Our target was a SEL1-like repeat protein from bacteria, and the chain we worked with may be only one domain of it. SEL1-like repeats are short helical units that stack side by side.

Target sequence: MRTSIVVISCVLLSANAALAQDCKDGLAAYATEDYPKAVTIFQPLAAKGDDCAQYQLGEMYMQGKGVPQDKARALELFKKAAAQGNQKAKLMAGFLERK

The site lay mostly on helices. Its centre was a stretch near the end of the chain: K88, K90, L91, M92, G94, F95 and R98, with Q87 beside it. Greasy side chains there sat among positively charged ones. K65, Q69 and K71 lay towards one edge.

The binder was a nanobody, a single antibody domain that makes most of its contacts through three loops, CDR1, CDR2 and CDR3. Residues were numbered straight along each chain, not by an antibody scheme.

Starting nanobody: EVQLVESGGGQVETGGSLRLSCQASGSSISLYDTAWFRQRPGKEREFVATISSRSGSTTYGSSVKGRFTISRDNAKSTVYLQMNSLKPEDTAVYYCYAQGDDYDSWGQGTQVTVSS

The predicted pose of the binder on its target:
């Protein structure tokens, strides 16, 4: 009987340790000022359309934290999050557009 | 065009409370998504709290959630920021911001200083 593919370890890894990171994980890194880690967490989430991560990464581009400052990219990210109903992102997009 | 005037700033000890007011004139505050921003020393303006014009729903920055409350009184054309459990890192100039369809408007700012 082969137990080498006993799914136990895969299930444990996939259920608890290997779960995809969420916006809260990026916020935790941000709170400790580990900006490179925060960027590595927020970038894939923002690419998948997570509006929290789009907003937070937009803030990081606006302030140059963990990435070089880029207000045009910040605005792009805020607009994507605003289109999903993120109210903070709507305000920040309007703020950056400044008519 | 709406004009905004903040008041209620001042000096307070750590753990204290302040309530900021933002009075709108020229137009009703209820027509605008309204927000509080702050500028800490040496930093850019950062989001604090917002209240939606249409639904009245509120959203907060992560550093103030649970401590600050934004509210609105349409009859007085005023938006408030109740700040509780204040910390030295809350020291900033606080700005009222109103976002309309074609323009935005800022108040002049009010200083909040939280001493150790």
């Amino acid at each position: 009987m082969r137990t080498s593919i006993v799914v136990i370890s895969c299930v444990l890894l996939s259920a608890n340790a290997a779960l995809a990171q969420d916006c809260k994980d990026g916020l935790a890194a941000y709170a400790t000022e580990d900006y490179p880690k925060a960027v590595t967490i927020f970038q894939p989430l923002a690419a998948k359309g997570d509006d929290c991560a789009q907003y937070q990464l937009g803030e990081m581009y606006m302030q140059g934290k963990g990435v070089p400052q880029d207000k045009a990219r910040a605005l792009e990210l805020f607009k994507k999050a605003a289109a999903q109903g993120n109210q903070k992102a709507k305000l920040m997009a309007g703020f950056l557009e400044r008519k | 065009e709406v004009q905004l005037v903040e008041s209620g700033g001042g000096q307070v000890e750590t753990g204290g409370s302040l309530r900021l007011s933002c009075q709108a004139s020229g137009s009703s505050i209820s027509l605008y998504d309204t927000a509080w921003f702050r500028q800490r020393p040496g930093k850019e303006r950062e989001f604090v709290a917002t209240i939606s014009s249409r639904s009245g729903s509120t959203t907060y920055g992560s550093s103030v959630k649970g401590r600050f409350t934004i509210s609105r009184d349409n009859a007085k054309s005023t938006v408030y920021l109740q700040m509780n459990s204040l910390k030295p890192e809350d020291t900033a100039v606080y700005y009222c911001y109103a976002q309309g369809d074609d323009y935005d408007s800022w108040g002049q700012g009010t200083q909040v200083t939280v001493s150790s």

In the starting model, the binder's D33 formed a salt bridge with the target's K90. A35, Y97 and Q99 met L91, and Q99 also hydrogen-bonded to its backbone. T50 touched Q87 and L91, F47 and T59 lay against K88, F37 met M92, and W106 met F95. Every structure and every binding effect described here was computed; none was measured.

Each design changed the best one so far, which I'll call the parent.

### Design 1: A35→L

The first mutation, A35→L in CDR1, gave a poorer predicted binder, so the parent stayed. A35 had rested against the target's L91. With leucine, the model no longer settled on a reliable placement. Leucine is also greasy, so the likelier problem was its extra bulk in a tight spot.

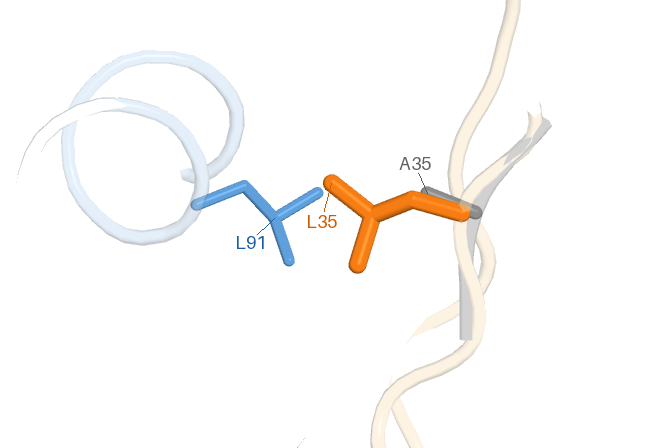
A35→L laid onto the parent's pose, with the old side chain in gray, the new one in orange and the target's L91 in blue. Throughout, dashed lines are the polar contacts of just the one model drawn; the discussion ignores those that don't recur across predictions.

### Design 2: D104→E

D104→E, in CDR3, was predicted to be tolerated, with affinity about level, and the parent was kept. D104 had only grazed the target's G94, whereas E104 lay against R98. Elsewhere F47 picked up L91 and Y60's backbone hydrogen-bonded to K88, but T50 let go of L91. The acidic charge was retained, which may be why little changed.

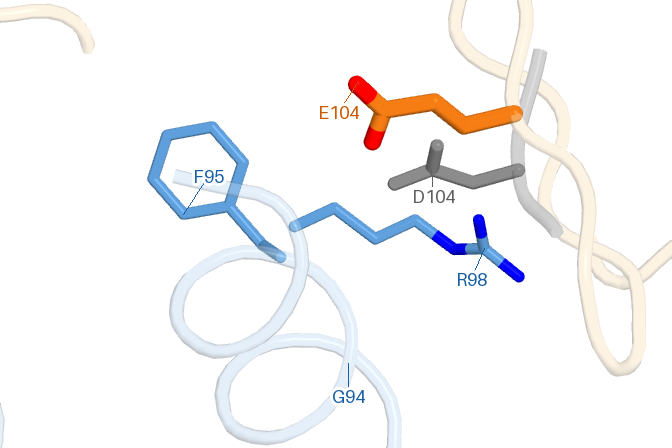
D104→E near the target's G94, F95 and R98.

### Design 3: D102→A

Removing a charge from CDR3 with D102→A left predicted affinity essentially unchanged, and the parent carried on. Neither D102 nor A102 had a steady partner on the target. With no contact to lose, a neutral result was plausible.

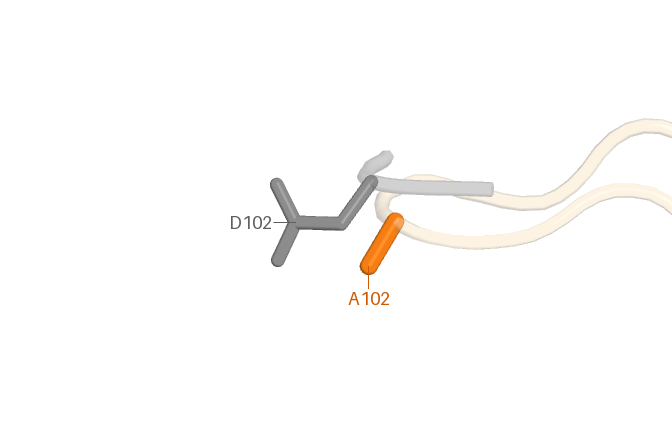
D102→A, with no target residue close enough to be drawn.

### Design 4: Y97→G

Y97→G, also in CDR3, was expected to reduce affinity, and the parent stood. The tyrosine had covered the target's L91. Glycine has no side chain to do that, and the model lost its clear binding pose. The missing aromatic surface probably mattered.

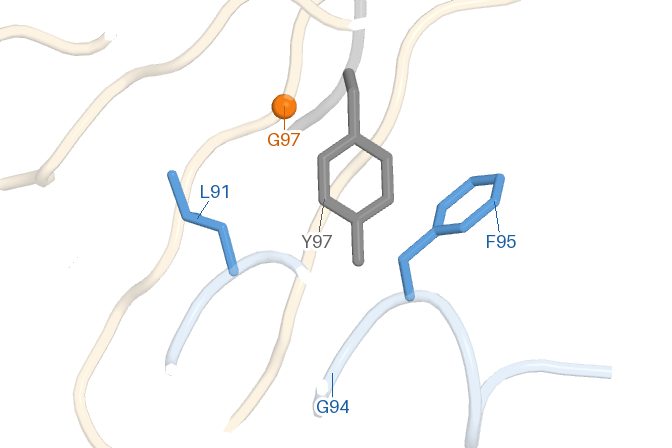
Y97→G near the target's L91, G94 and F95.

### Design 5: S55→T

In CDR2, S55→T was predicted to be neutral, so the parent remained. Serine and threonine are both small and polar, and neither made a lasting contact with the target here. That fits the flat result.

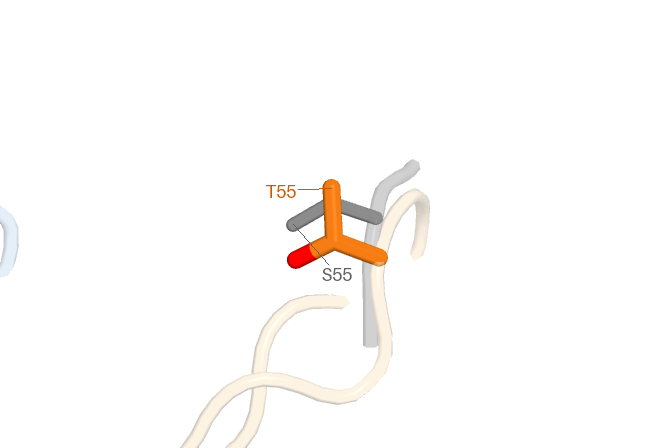
S55→T, with no target residue close enough to be drawn.

### Design 6: Q99→W

Q99→W was predicted to be damaging, and the parent was retained. In CDR3, Q99's side chain had hydrogen-bonded to the backbone of the target's L91 while also lying against that residue. The tryptophan version had no dependable pose. Its much larger, mostly nonpolar side chain was probably a poor stand-in for a compact polar one.

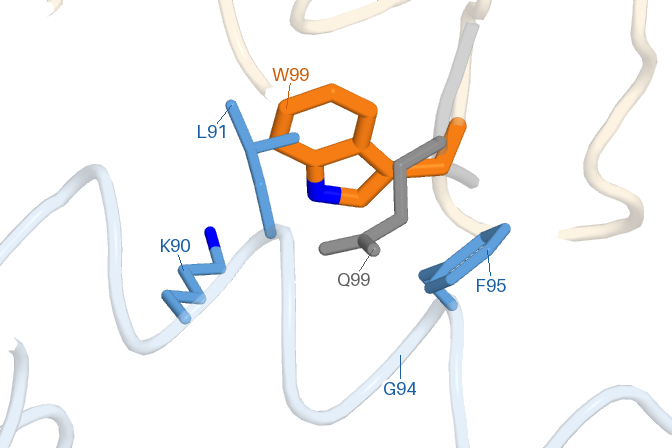
Q99→W laid onto the parent's pose, near the target's K90, L91, G94 and F95.

### Design 7: D33→L

Next came CDR1, where D33→L made a poorer predicted binder; the parent held its place. D33 had paired its negative charge with the target's K90. Leucine carries no charge, so it could not replace that salt bridge, and the modelled placement became uncertain. Losing the charge pair is the simplest explanation.

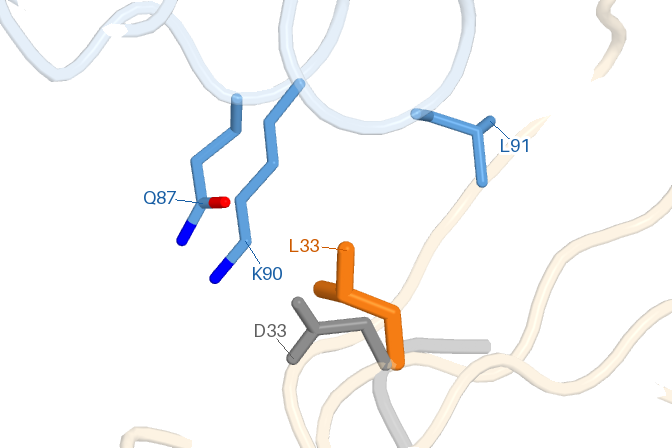
D33→L near the target's Q87, K90 and L91.

### Design 8: D33→G

D33→G at the same position was also expected to reduce affinity, leaving the parent in place. Glycine took away the whole side chain, and with it the salt bridge to the target's K90. Again no trustworthy pose emerged, in line with a need for negative charge here.

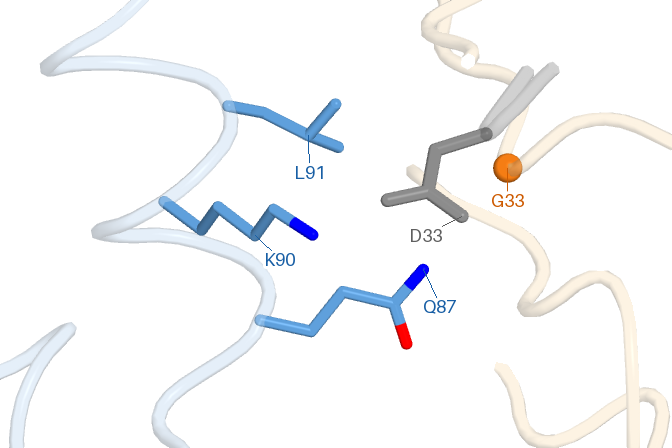
D33→G near the target's Q87, K90 and L91.

### Design 9: T50→R

T50→R, in CDR2, was a poorer predicted binder than the parent, which was kept. T50 had nestled against the target's Q87 and L91. Arginine is long and positively charged, and the target already had K88 and K90 nearby. Bulk, repulsion or both may explain why the pose became unreliable.

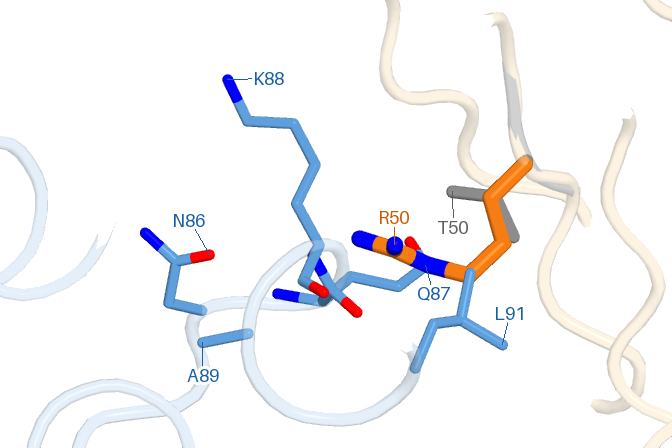
T50→R laid onto the parent's pose, near the target's N86, Q87, K88, A89 and L91.

### Design 10: Q99→D

Back in CDR3, Q99→D was predicted to be damaging, and the parent went forward unchanged. Glutamine had both touched the target's L91 and hydrogen-bonded to its backbone. Aspartate is shorter and charged, and the model could not place the complex with confidence. It probably could not reproduce glutamine's reach and neutral polarity.

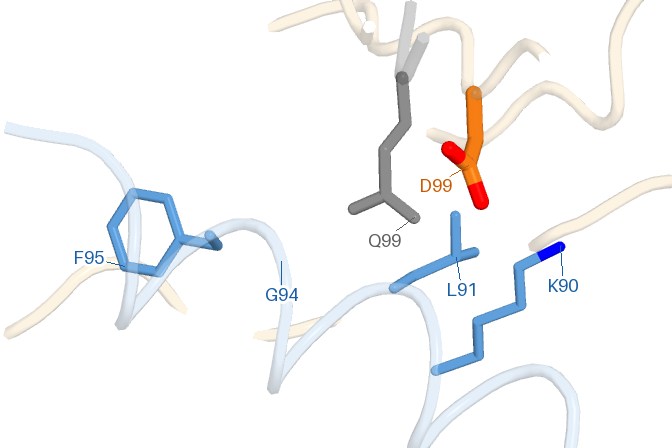
Q99→D near the target's K90, L91, G94 and F95.

### Design 11: I51→P

I51→P in CDR2 was predicted to be tolerated, with no real gain, so the parent stayed. I51 had made only slight contact with the target's Q87, and P51 had no steady contact at all. The binder's R40 also ended up near K65, positive beside positive. The original contact was perhaps too slight to be missed.

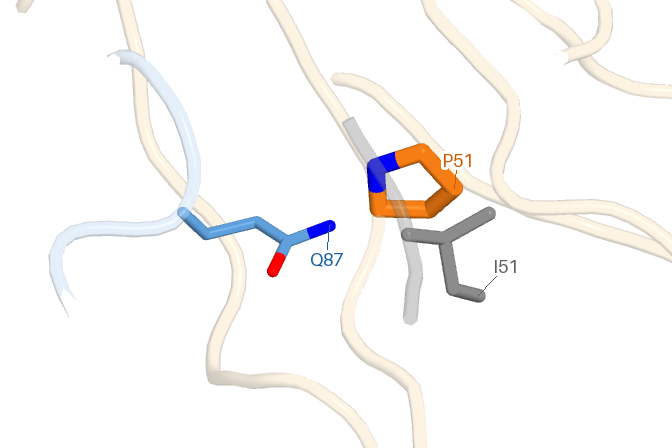
I51→P near the target's Q87.

### Design 12: D33→P

D33→P was a poorer predicted binder, and the parent survived. The salt bridge from D33 to the target's K90 was unavailable to proline, which is uncharged. The binding pose was no longer clear. Leucine, glycine and proline have very different shapes, but all three lack the acid, so charge was the common thread.

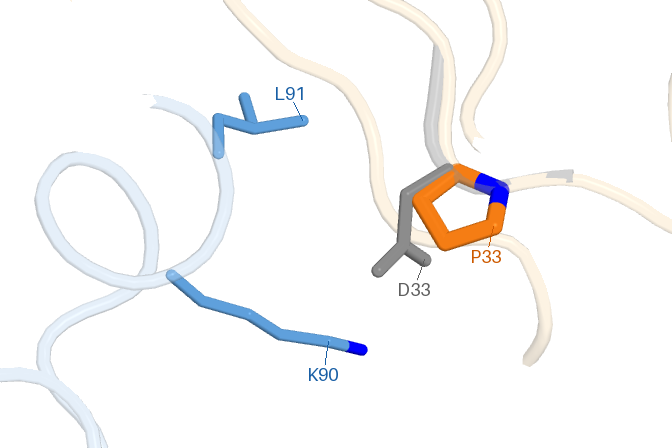
D33→P laid onto the parent's pose, near the target's K90 and L91.

### Design 13: S52→Q

S52→Q, in CDR2, came out about equal to the parent in predicted affinity and was not carried forward. S52 had scarcely met the target's Q87, while Q52 lay against it and hydrogen-bonded to it. F47 also reached L91. Against that, T50 lost L91 and R40 sat near the like-charged K65. Those losses may have offset the new contacts.

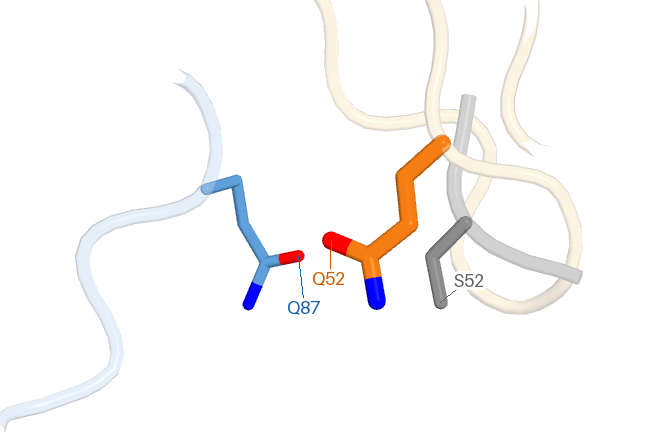
S52→Q near the target's Q87.

### Design 14: T50→K

With T50→K in CDR2, affinity was expected to fall, and the parent was kept. Like arginine, lysine put a long, positive side chain where threonine had touched the target's Q87 and L91. The model again found no convincing pose. Size and charge changed together in both mutations, so they can't be separated.

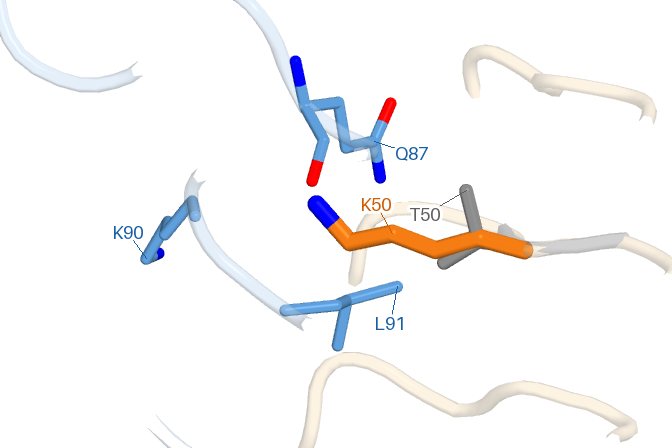
T50→K laid onto the parent's pose, near the target's Q87, K90 and L91.

### Design 15: Y97→S

Y97→S in CDR3 was predicted to be damaging, so the parent stayed on. Serine kept a hydroxyl but lost the aromatic ring that had covered the target's L91, and the pose became unreliable. Together with glycine's result, this suggested that the ring was important.

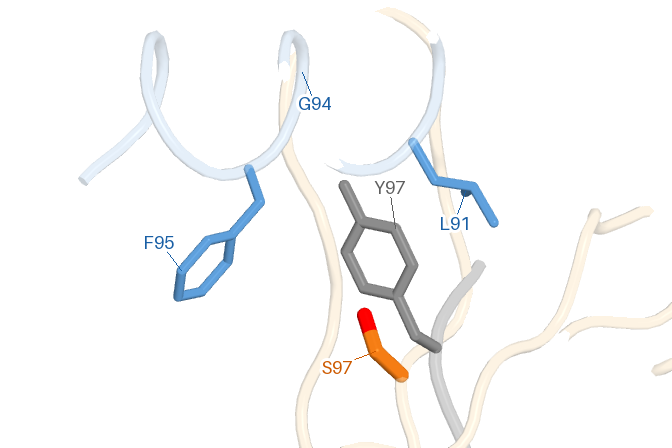
Y97→S near the target's L91, G94 and F95.

### Design 16: T58→A

T58→A, in CDR2, was a better predicted binder and became the new parent. T58 had no steady contact with the target, and A58 only just met Q87. F47 gained L91 and Y60's backbone hydrogen-bonded to K88, while T50 lost L91. The same shifts had accompanied the neutral D104→E, so the contacts don't really explain this gain.

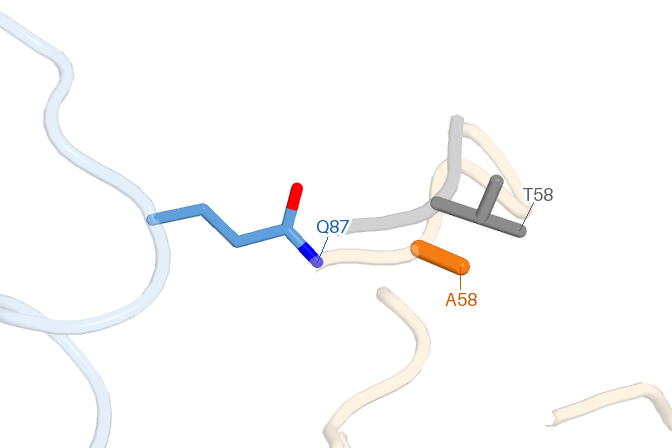
T58→A near the target's Q87.

### Design 17: A35→F

On the parent now carrying A58, A35→F was a far poorer predicted binder, and that parent was retained. A35 had fitted against the target's L91. Phenylalanine is much larger, and no credible pose remained. As with leucine, excess size was the likeliest fault.

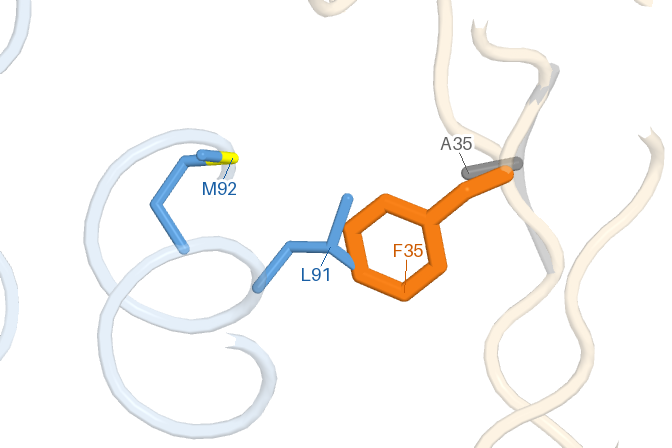
A35→F laid onto the parent's pose, near the target's L91 and M92.

### Design 18: T59→D

T59→D, in CDR2, was predicted to be advantageous and took over as the parent. T59 had already rested against the target's K88. D59 kept that contact and added a salt bridge. A negative charge beside a lysine offers a natural explanation.

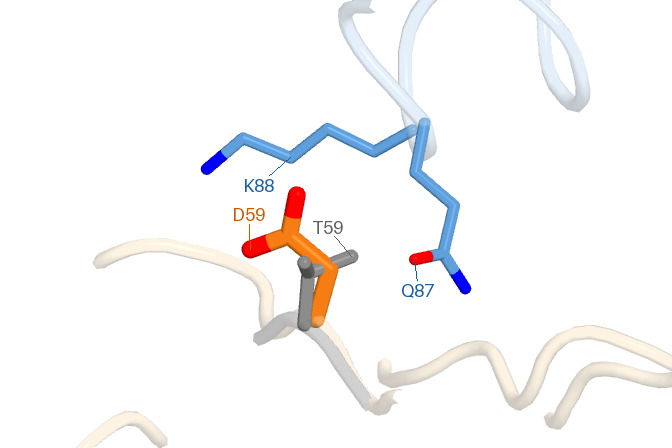
T59→D near the target's Q87 and K88.

### Design 19: S53→G

S53→G, also in CDR2, was expected to enhance affinity, and it replaced the parent. Neither serine nor glycine held a steady contact with the target. Elsewhere, D59's side chain gained a hydrogen bond to the backbone of K88. That may have helped, though the contacts don't show how the glycine brought it about.

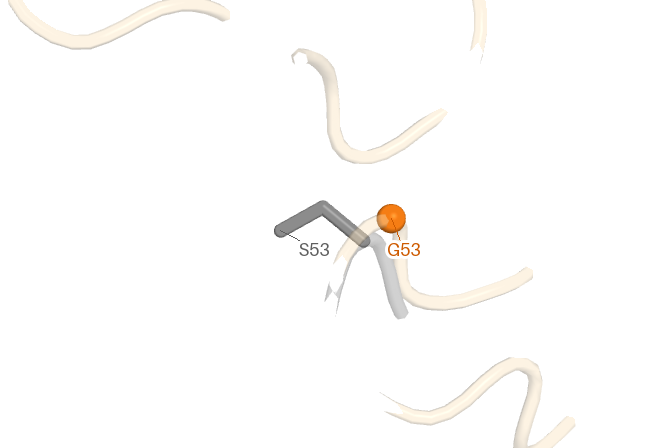
S53→G, with no target residue close enough to be drawn.

### The best design

The overall best was this last design, carrying T58→A, T59→D and S53→G. It was a far better predicted binder than the starting nanobody, and its modelled interface was confident.

Final sequence: EVQLVESGGGQVETGGSLRLSCQASGSSISLYDTAWFRQRPGKEREFVATISGRSGSADYGSSVKGRFTISRDNAKSTVYLQMNSLKPEDTAVYYCYAQGDDYDSWGQGTQVTVSS

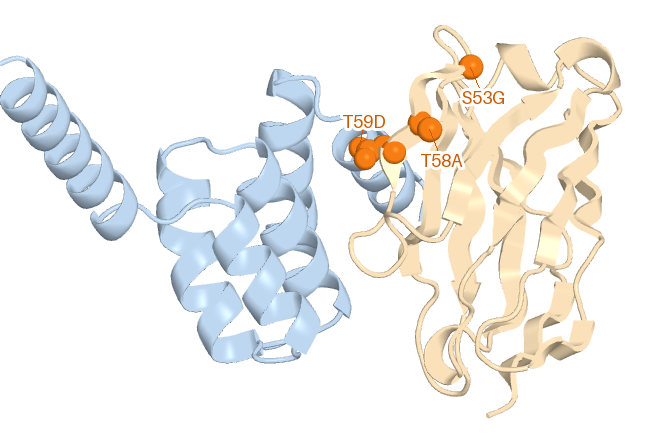
The whole final complex, with the target in pale blue, the binder in pale orange and the changed side chains as orange spheres.

### What this target wants from a binder

The predictions favored negative charge opposite the target's lysines. At position 33, aspartate paired with K90, and all three uncharged replacements did worse. At 59, aspartate paired with K88 and improved on threonine.

Around L91, they favored a close fit. Position 35 needed a small side chain, since leucine and phenylalanine both failed in the model. Position 97 called for an aromatic one: tyrosine outdid glycine and serine. Position 99 suited glutamine, neutral and polar, better than bulky tryptophan or charged aspartate. At 50, compact threonine was preferred to long, positive arginine or lysine.

The framework took part too. In the final model F37, F47 and W106 covered greasy parts of the site, and E44 formed a salt bridge with K71, but none of these was tested by mutation.

Positions 51, 52, 55, 102 and 104 tolerated the single changes tried. Alanine at 58 and glycine at 53 were each predicted to help, for reasons the contacts leave open. On this evidence, the things to avoid are bulk at 35, lost acid at 33, a lost ring at 97, and long positive side chains at 50.